Biochemist: Which surface of the transcription elongation factor Spt4, from Schizosaccharomyces pombe, does this antibody Fv cover?

The target sequence: MDKLNRTRSRACLICGIVLPHSVFANKGCPNDGVDDVETFTSPVFEGIMAMMSPTESWVARWQRIDTFTPGIYATRVQGVLNEDVVESLRRRGINYRPRNGTSWD

The starting Fv: VH: EVQLVESGAEVKKPGSSVKVSCKASGDKFHIGRLSWVRQAPGQGLEWMGGISPIIDKTNYAQKFQGRVTITADESTSTAYMELSSLRSEDTAVYYCARDAWKSAPLRNSEENEGVWGQGTTVTVSS VL: QSALTQPASVSGSLGQSVTISCTGSSSYIGEDFIVSWYQQHPGKAPNLMIYDNDRQSGVSNRFSGSKSGNTASLTISGLQAEDEADYYCSSDSEDKIRVFGGGTKLTVL

Computed backbone of the complex, before any changes:
Amino acid sequence: MDKLNRTRSRACLICGIVLPHSVFANKGCPNDGVDDVETFTSPVFEGIMAMMSPTESWVARWQRIDTFTPGIYATRVQGVLNEDVVESLRRRGINYRPRNGTSWD
Amino acid sequence: EVQLVESGAEVKKPGSSVKVSCKASGDKFHIGRLSWVRQAPGQGLEWMGGISPIIDKTNYAQKFQGRVTITADESTSTAYMELSSLRSEDTAVYYCARDAWKSAPLRNSEENEGVWGQGTTVTVSS
Amino acid sequence: QSALTQPASVSGSLGQSVTISCTGSSSYIGEDFIVSWYQQHPGKAPNLMIYDNDRQSGVSNRFSGSKSGNTASLTISGLQAEDEADYYCSSDSEDKIRVFGGGTKLTVL
Repeated sequence: MDKLNRTRSRACLICGIVLPHSVFANKGCPNDGVDDVETFTSPVFEGIMAMMSPTESWVARWQRIDTFTPGIYATRVQGVLNEDVVESLRRRGINYRPRNGTSWD
Repeated sequence: EVQLVESGAEVKKPGSSVKVSCKASGDKFHIGRLSWVRQAPGQGLEWMGGISPIIDKTNYAQKFQGRVTITADESTSTAYMELSSLRSEDTAVYYCARDAWKSAPLRNSEENEGVWGQGTTVTVSS
Repeated sequence: QSALTQPASVSGSLGQSVTISCTGSSSYIGEDFIVSWYQQHPGKAPNLMIYDNDRQSGVSNRFSGSKSGNTASLTISGLQAEDEADYYCSSDSEDKIRVFGGGTKLTVL
């Protein structure tokens, strides 16, 4: 088990939170619960921002991110989810929109 | 509420195979991981393997690798566990169980509950 | 290295508290790992009680989970007759291989 690989940061394809590989693998994403690192996270991301108080923001409530865990988020995450996975997430009330926002996807 | 309903009891001969079904009600089958756990008479719980139907990924306990096959049919919300080359020590109750799935902040807590099927008794005798 | 160790039995009197331990390697019981606790009455399927120190819906607040180092603990306060059952811990490895502890029979005196 490579210690460097366990601590390298990744971004969630669904919510954009940036966390170490080991946190995603062992506990899953704190916002959406997904825990398969290779399917649901990407090592390529940019546009880092801190989100500290999402519950009091009118914009956050309108964008449905007011319930997100405080933390570090990426504005762009390279990669997209498979259509079958997107449909399954939709059935659970998770509306996935790709966060790749550029031609790189 | 999510329910897991397993197929009926089976009596099998050594050397044969058994395939147990586990049908999930509602929409929760597609997200959560589902495990197969067995319990021999008077013994503890033994995890056999599991499947994440959303990504069609399986994991097996080393003890059962090569003898167990776990599959899922999303169209019927049914998972299957097939155990081959049965022996008398495979006599047990076989449970399917959906993992708890929790994140914060998340939706409705009822969707996070771990749920177990009622168990399927498989008896292997000659 | 992958086994979770529980005491074979514990006992307590009505109204007292008991703690059931679950000890394993850091590959199963560490700060980042999820430990679950199950209750099983005779002849019944197991019932998930605690997931990552959080009680499942409908589980009495008499049940609580905690972790320290490589040991997880289930504490049951205010023991009642219906608490008499077998209790199992479980955890997943990073590769999502699950193990169960050997189980603990709780006797309420």

Structural biologist: It covers helices and loops, from target Ala25 through an acidic loop to Phe40, plus a helix carrying Ser88 and Arg92. Numbering runs sequentially along each chain, not by an antibody scheme. The structures are computer models, and the effects on binding are predicted from them, not measured.

Biochemist: What happens with heavy-chain Ile54 to Leu and light-chain Glu31 to Asp?

Structural biologist: Predicted affinity is lower, so the start remains the incumbent, our best so far. Heavy-chain Leu54 keeps target Ser88 but trades Leu89 for Phe40 and Arg92. Either light-chain acid only grazes target Lys27. Neither swap can be blamed separately.

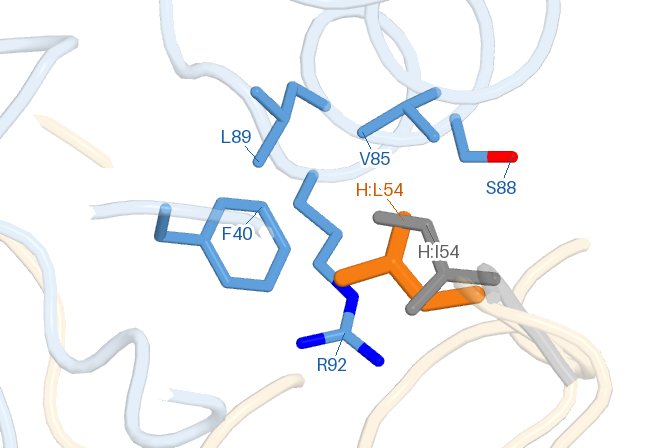
Heavy-chain Ile54 (gray) to Leu (orange), with target Phe40, Ser88, Leu89 and Arg92 in blue. In every panel, a dashed line is a polar contact in that particular model; the description keeps to bonds found in a majority of the models.

Biochemist: And heavy-chain Pro105 to Leu with light-chain Phe33 to Asn?

Structural biologist: The pair is expected to help, and this becomes the incumbent. Proline made little contact, whereas heavy-chain Leu105 lies against target Asn31, Asp32 and Ile65 and hydrogen-bonds to the Asn31 backbone, plausibly using the backbone NH that proline lacks. Light-chain Asn33 turns simple packing against target Asn26 into a hydrogen bond.

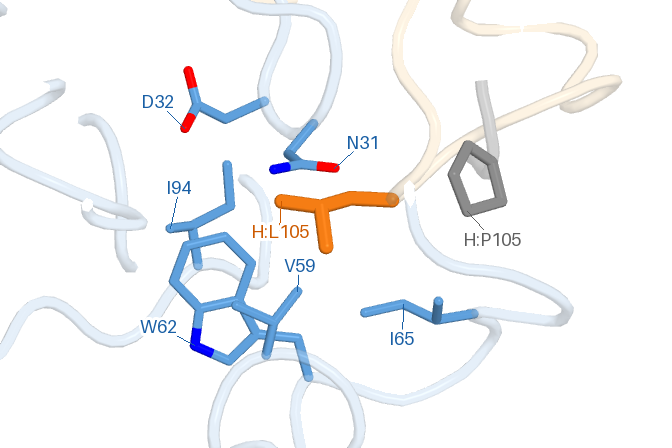
Heavy-chain Pro105 to Leu near target Asn31, Asp32 and Ile65, with the old binder overlaid on the new pose.

Biochemist: What about light-chain Ser93 to Tyr and Lys96 to Asn?

Structural biologist: That is expected to be a much weaker binder. Light-chain position 93 stays marginal, but Asn96 gives up lysine's salt bridge to target Asp35 and its hydrogen bond to the Ala25 backbone. Lost charge and reach are the likelier cause.

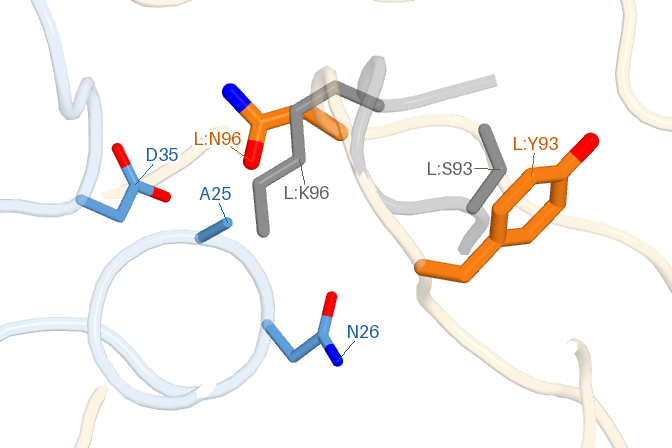
Light-chain Lys96 to Asn and Ser93 to Tyr, with target Ala25, Asn26 and Asp35.

Biochemist: Light-chain Glu31 to Asp by itself?

Structural biologist: It is predicted to be harmful. Both acids merely brush target Lys27, so local contacts don't explain it. Elsewhere, heavy-chain Asp27 replaces Glu74 as the partner of target Arg91.

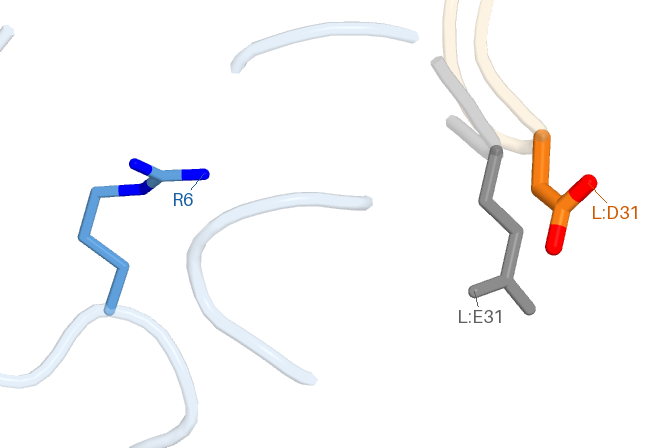
Light-chain Glu31 to Asp, with target Arg6.

Biochemist: How about heavy-chain Ile54 to Asn and Leu105 to Tyr, plus light-chain Asp32 to Gln?

Structural biologist: Together they are expected to reduce affinity. Heavy-chain Asn54 and Tyr105 gain hydrogen bonds to target Ser88 and Asp32, respectively, but backbone pairing with target Pro30 and Asn31 is lost. Light-chain Gln32 also drops the hydrogen bond to target Ser22. The new bonds may not repay those losses.

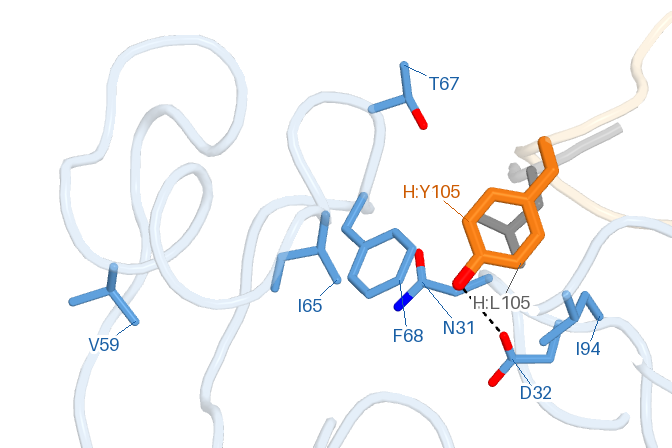
Heavy-chain Leu105 to Tyr, with target Asn31, Asp32, Phe68 and Ile94.

Biochemist: And heavy-chain Lys28 to Ile with light-chain Glu31 to Asp?

Structural biologist: Predicted affinity is about the same, so the incumbent stays. Both positions sit at the fringe before and after, near target Arg92 and Lys27, respectively. The contacts don't show why the aspartate is tolerated here.

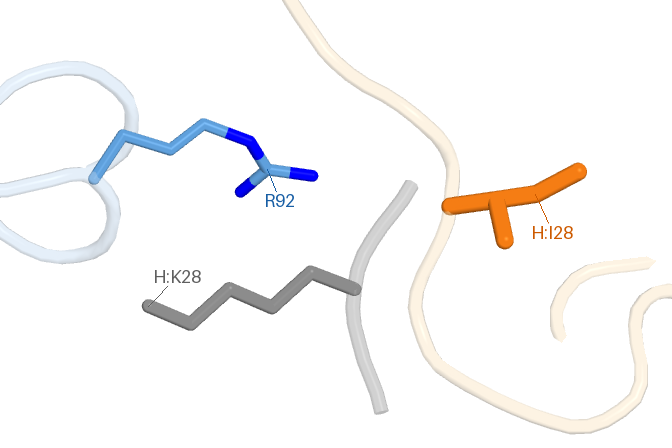
Heavy-chain Lys28 to Ile near target Arg92, with the old binder overlaid on the new pose.

Biochemist: What do heavy-chain Ser103 to Lys and light-chain Ile34 to Tyr do?

Structural biologist: They are predicted to be harmless, but bring no gain and aren't kept. Heavy-chain Lys103 loses serine's hydrogen bond to the target Asn31 backbone, while light-chain Tyr34 rests on target Lys27 as isoleucine did. The pose shifts, so new contacts may offset lost ones.

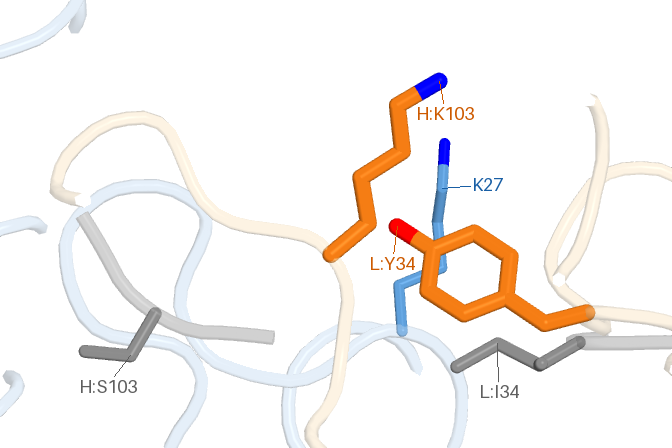
Heavy-chain Ser103 to Lys and light-chain Ile34 to Tyr near target Lys27, with the old binder overlaid on the new pose.

Biochemist: Heavy-chain Ile55 to Trp and Ser103 to Leu, with light-chain Lys96 to Arg?

Structural biologist: This variant is expected to hurt badly. It has no reliable pose, so its contacts can't be read. In the incumbent, heavy-chain Ile55 nestles against target Asp36, Thr39 and Phe40, and the other residues being replaced hydrogen-bond to the target backbone. Tryptophan may be too bulky, but that is conjecture.

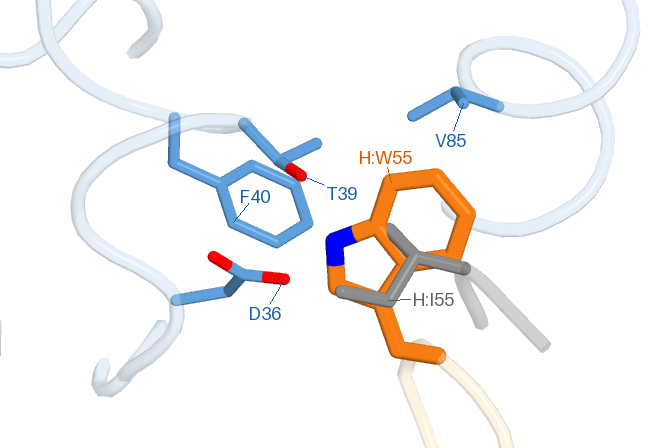
Heavy-chain Ile55 to Trp, with target Asp36, Thr39, Phe40 and Val85.

Biochemist: What about heavy-chain His30 to Gly?

Structural biologist: Predicted affinity is slightly higher, making this the incumbent. The backbone hydrogen bond to target Arg92 survives without the side chain, and heavy-chain Arg33 gains a salt bridge to target Asp35. Glycine's flexibility may let CDR-H1 settle better.

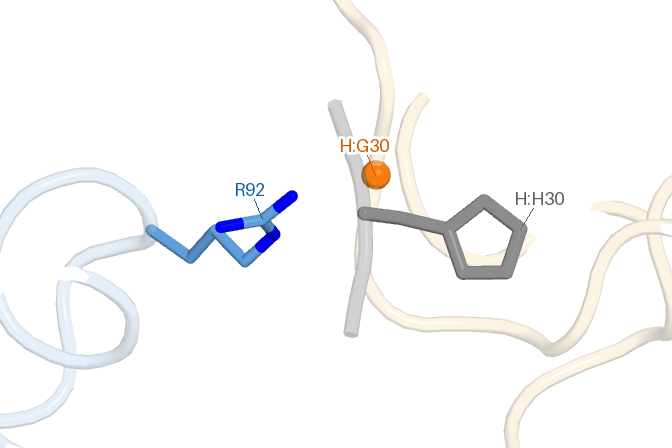
Heavy-chain His30 to Gly, with target Arg92.

Biochemist: And heavy-chain Ile55 to His and Ala104 to Leu, with light-chain Asn33 to Leu?

Structural biologist: That is expected to be a weaker binder. Heavy-chain His55 hydrogen-bonds to target Asp36 but loses Val85. Heavy-chain Leu104 reaches target Phe68 and Thr69 but loses backbone pairing with Pro30. Light-chain Leu33 still touches target Asn26, without the hydrogen bond. Any of these losses could matter.

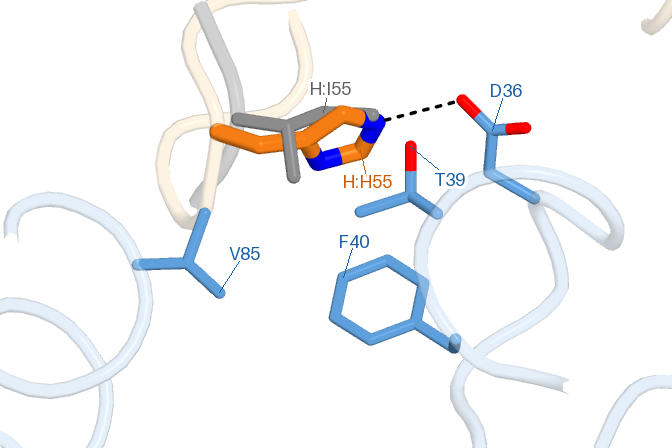
Heavy-chain Ile55 to His, with target Asp36, Thr39, Phe40 and Val85.

Biochemist: How does heavy-chain Arg33 to Tyr fare with light-chain Glu94 to Leu?

Structural biologist: Predicted affinity is far lower. Heavy-chain Tyr33 finds no stable contact where arginine paired with target Asp35. Light-chain Leu94 adds packing on target Met1 and Arg6 but forfeits the hydrogen bond to Asn26. Nonpolar contact seems a poor substitute on this polar patch.

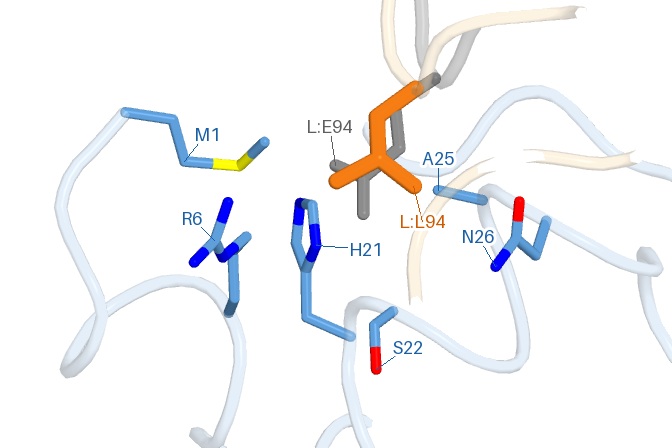
Light-chain Glu94 to Leu, with target Met1, Arg6, Ala25 and Asn26.

Biochemist: Heavy-chain Leu106 to Trp, with light-chain Glu31 to Gln and Asp32 to Arg?

Structural biologist: Affinity is expected to hold steady, and the incumbent stands. Heavy-chain Trp106 keeps target Ile94 and adds target Asp32, while light-chain Gln31 stays peripheral. Light-chain Arg32 retains the hydrogen bond to target Ser22, suggesting that this bond matters more than the charge.

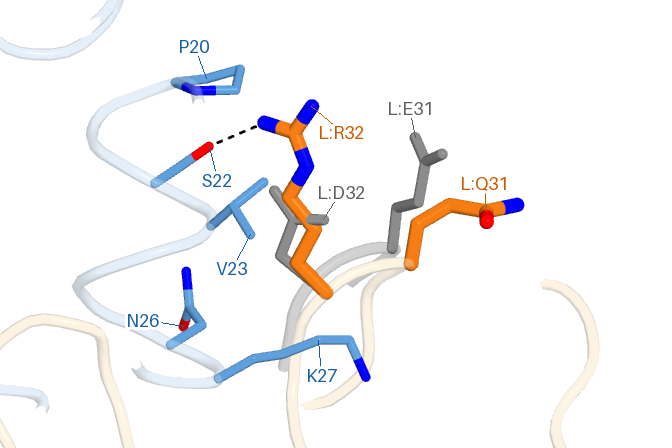
Light-chain Asp32 to Arg and Glu31 to Gln, with target Ser22, Val23, Asn26 and Lys27.

Biochemist: What about heavy-chain Lys28 to Ile and Trp101 to Val, with light-chain Asp92 to Arg?

Structural biologist: They are expected to enhance affinity, and all enter the incumbent. Light-chain position 92, previously just skimming target Asn26, now forms a salt bridge with Asp35, while light-chain Lys96 switches to that aspartate's backbone. Heavy-chain Val101 keeps target Gly33 but releases Asp32, and heavy-chain Ile28 hardly engages. The arginine is a plausible contributor, though it isn't isolated.

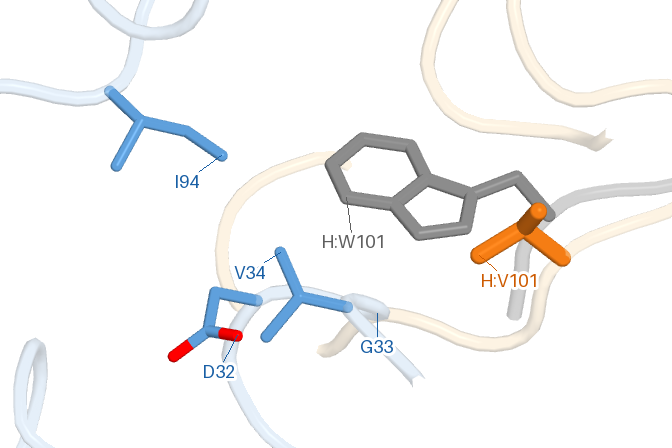
Heavy-chain Trp101 to Val, with target Asp32, Gly33 and Val34.

Biochemist: And heavy-chain Ile55 to Ala?

Structural biologist: This swap is expected to hurt. Alanine still touches target Asp36 and Phe40 but no longer reaches Thr39 or Val85, so it probably underfills the site.

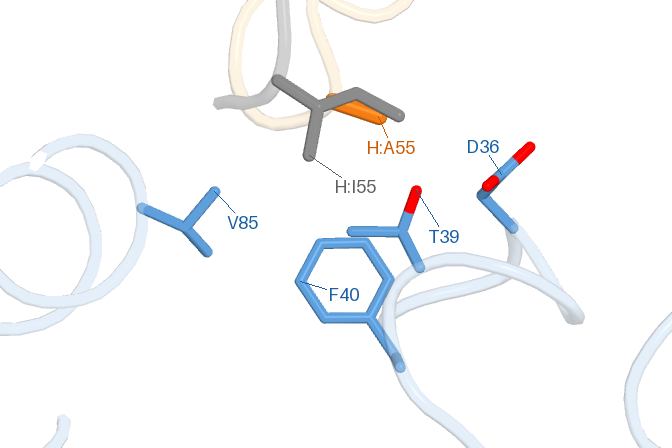
Heavy-chain Ile55 to Ala, with target Asp36, Thr39, Phe40 and Val85.

Biochemist: Heavy-chain Phe29 to Leu and Ile31 to Asn, with light-chain Arg92 to Val?

Structural biologist: Predicted affinity barely moves, so they aren't kept. Heavy-chain position 29 remains marginal, and heavy-chain Asn31 loses isoleucine's packing on target Gly33, Arg92 and Ile94. Light-chain Val92 cannot pair with target Asp35, but light-chain Lys96 resumes that salt bridge, perhaps compensating.

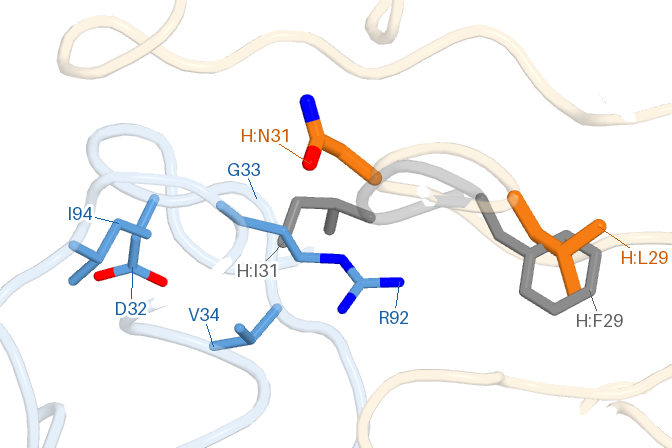
Heavy-chain Ile31 to Asn and Phe29 to Leu, with target Gly33, Arg92 and Ile94.

Biochemist: What about heavy-chain Ile28 to Trp?

Structural biologist: It is predicted to be harmless but no better, so the incumbent stays. Isoleucine only grazes target Arg92 and tryptophan makes no lasting contact, as fits a position on the rim.

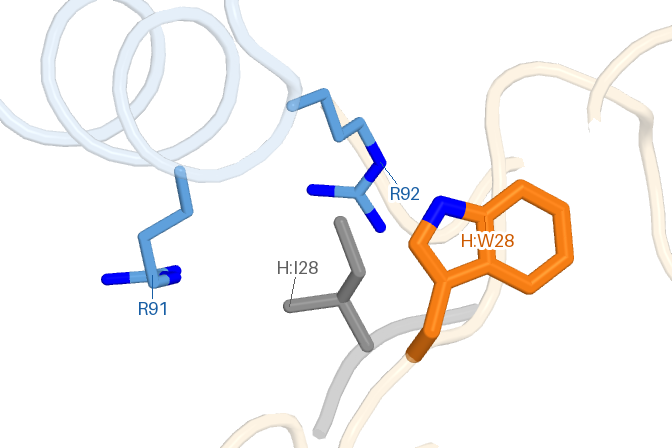
Heavy-chain Ile28 to Trp, with target Arg91 and Arg92.

Biochemist: Which variant comes out on top?

Structural biologist: The one carrying heavy-chain Lys28 to Ile, His30 to Gly, Trp101 to Val and Pro105 to Leu, with light-chain Phe33 to Asn and Asp92 to Arg. It is expected to be a much stronger binder than the start, and its interface is confidently modelled.

Its sequence: VH: EVQLVESGAEVKKPGSSVKVSCKASGDIFGIGRLSWVRQAPGQGLEWMGGISPIIDKTNYAQKFQGRVTITADESTSTAYMELSSLRSEDTAVYYCARDAVKSALLRNSEENEGVWGQGTTVTVSS VL: QSALTQPASVSGSLGQSVTISCTGSSSYIGEDNIVSWYQQHPGKAPNLMIYDNDRQSGVSNRFSGSKSGNTASLTISGLQAEDEADYYCSSRSEDKIRVFGGGTKLTVL

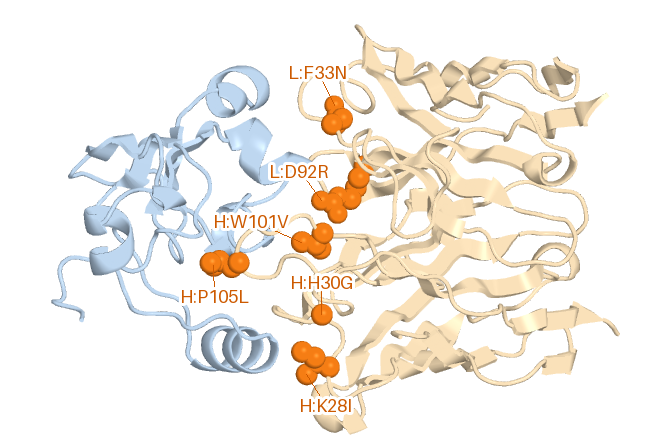
The final complex, with the target pale blue, the binder pale orange and side chains that differ from the start as orange spheres.

Biochemist: So what does this target want from a binder?

Structural biologist: The predictions favor long, positive side chains facing its acidic loop: heavy-chain Arg33 and light-chain Arg92 and Lys96 around target Asp35, and heavy-chain Lys57 at target Asp36. They favor hydrogen-bonding groups at light-chain positions 32, 33 and 94, facing target Ser22 and Asn26. In the heavy chain, they favor Ala104 and Leu105, whose backbones pair with target Pro30 and Asn31, and a medium-sized hydrophobic residue like Ile55 against target Thr39, Phe40 and Val85.

They argue against shrinking heavy-chain Ile55 and, less consistently, shortening light-chain Glu31. With evidence only from combined swaps, they also discourage rings at heavy-chain position 55 and removing the charge from heavy-chain Arg33 or light-chain Glu94 and Lys96.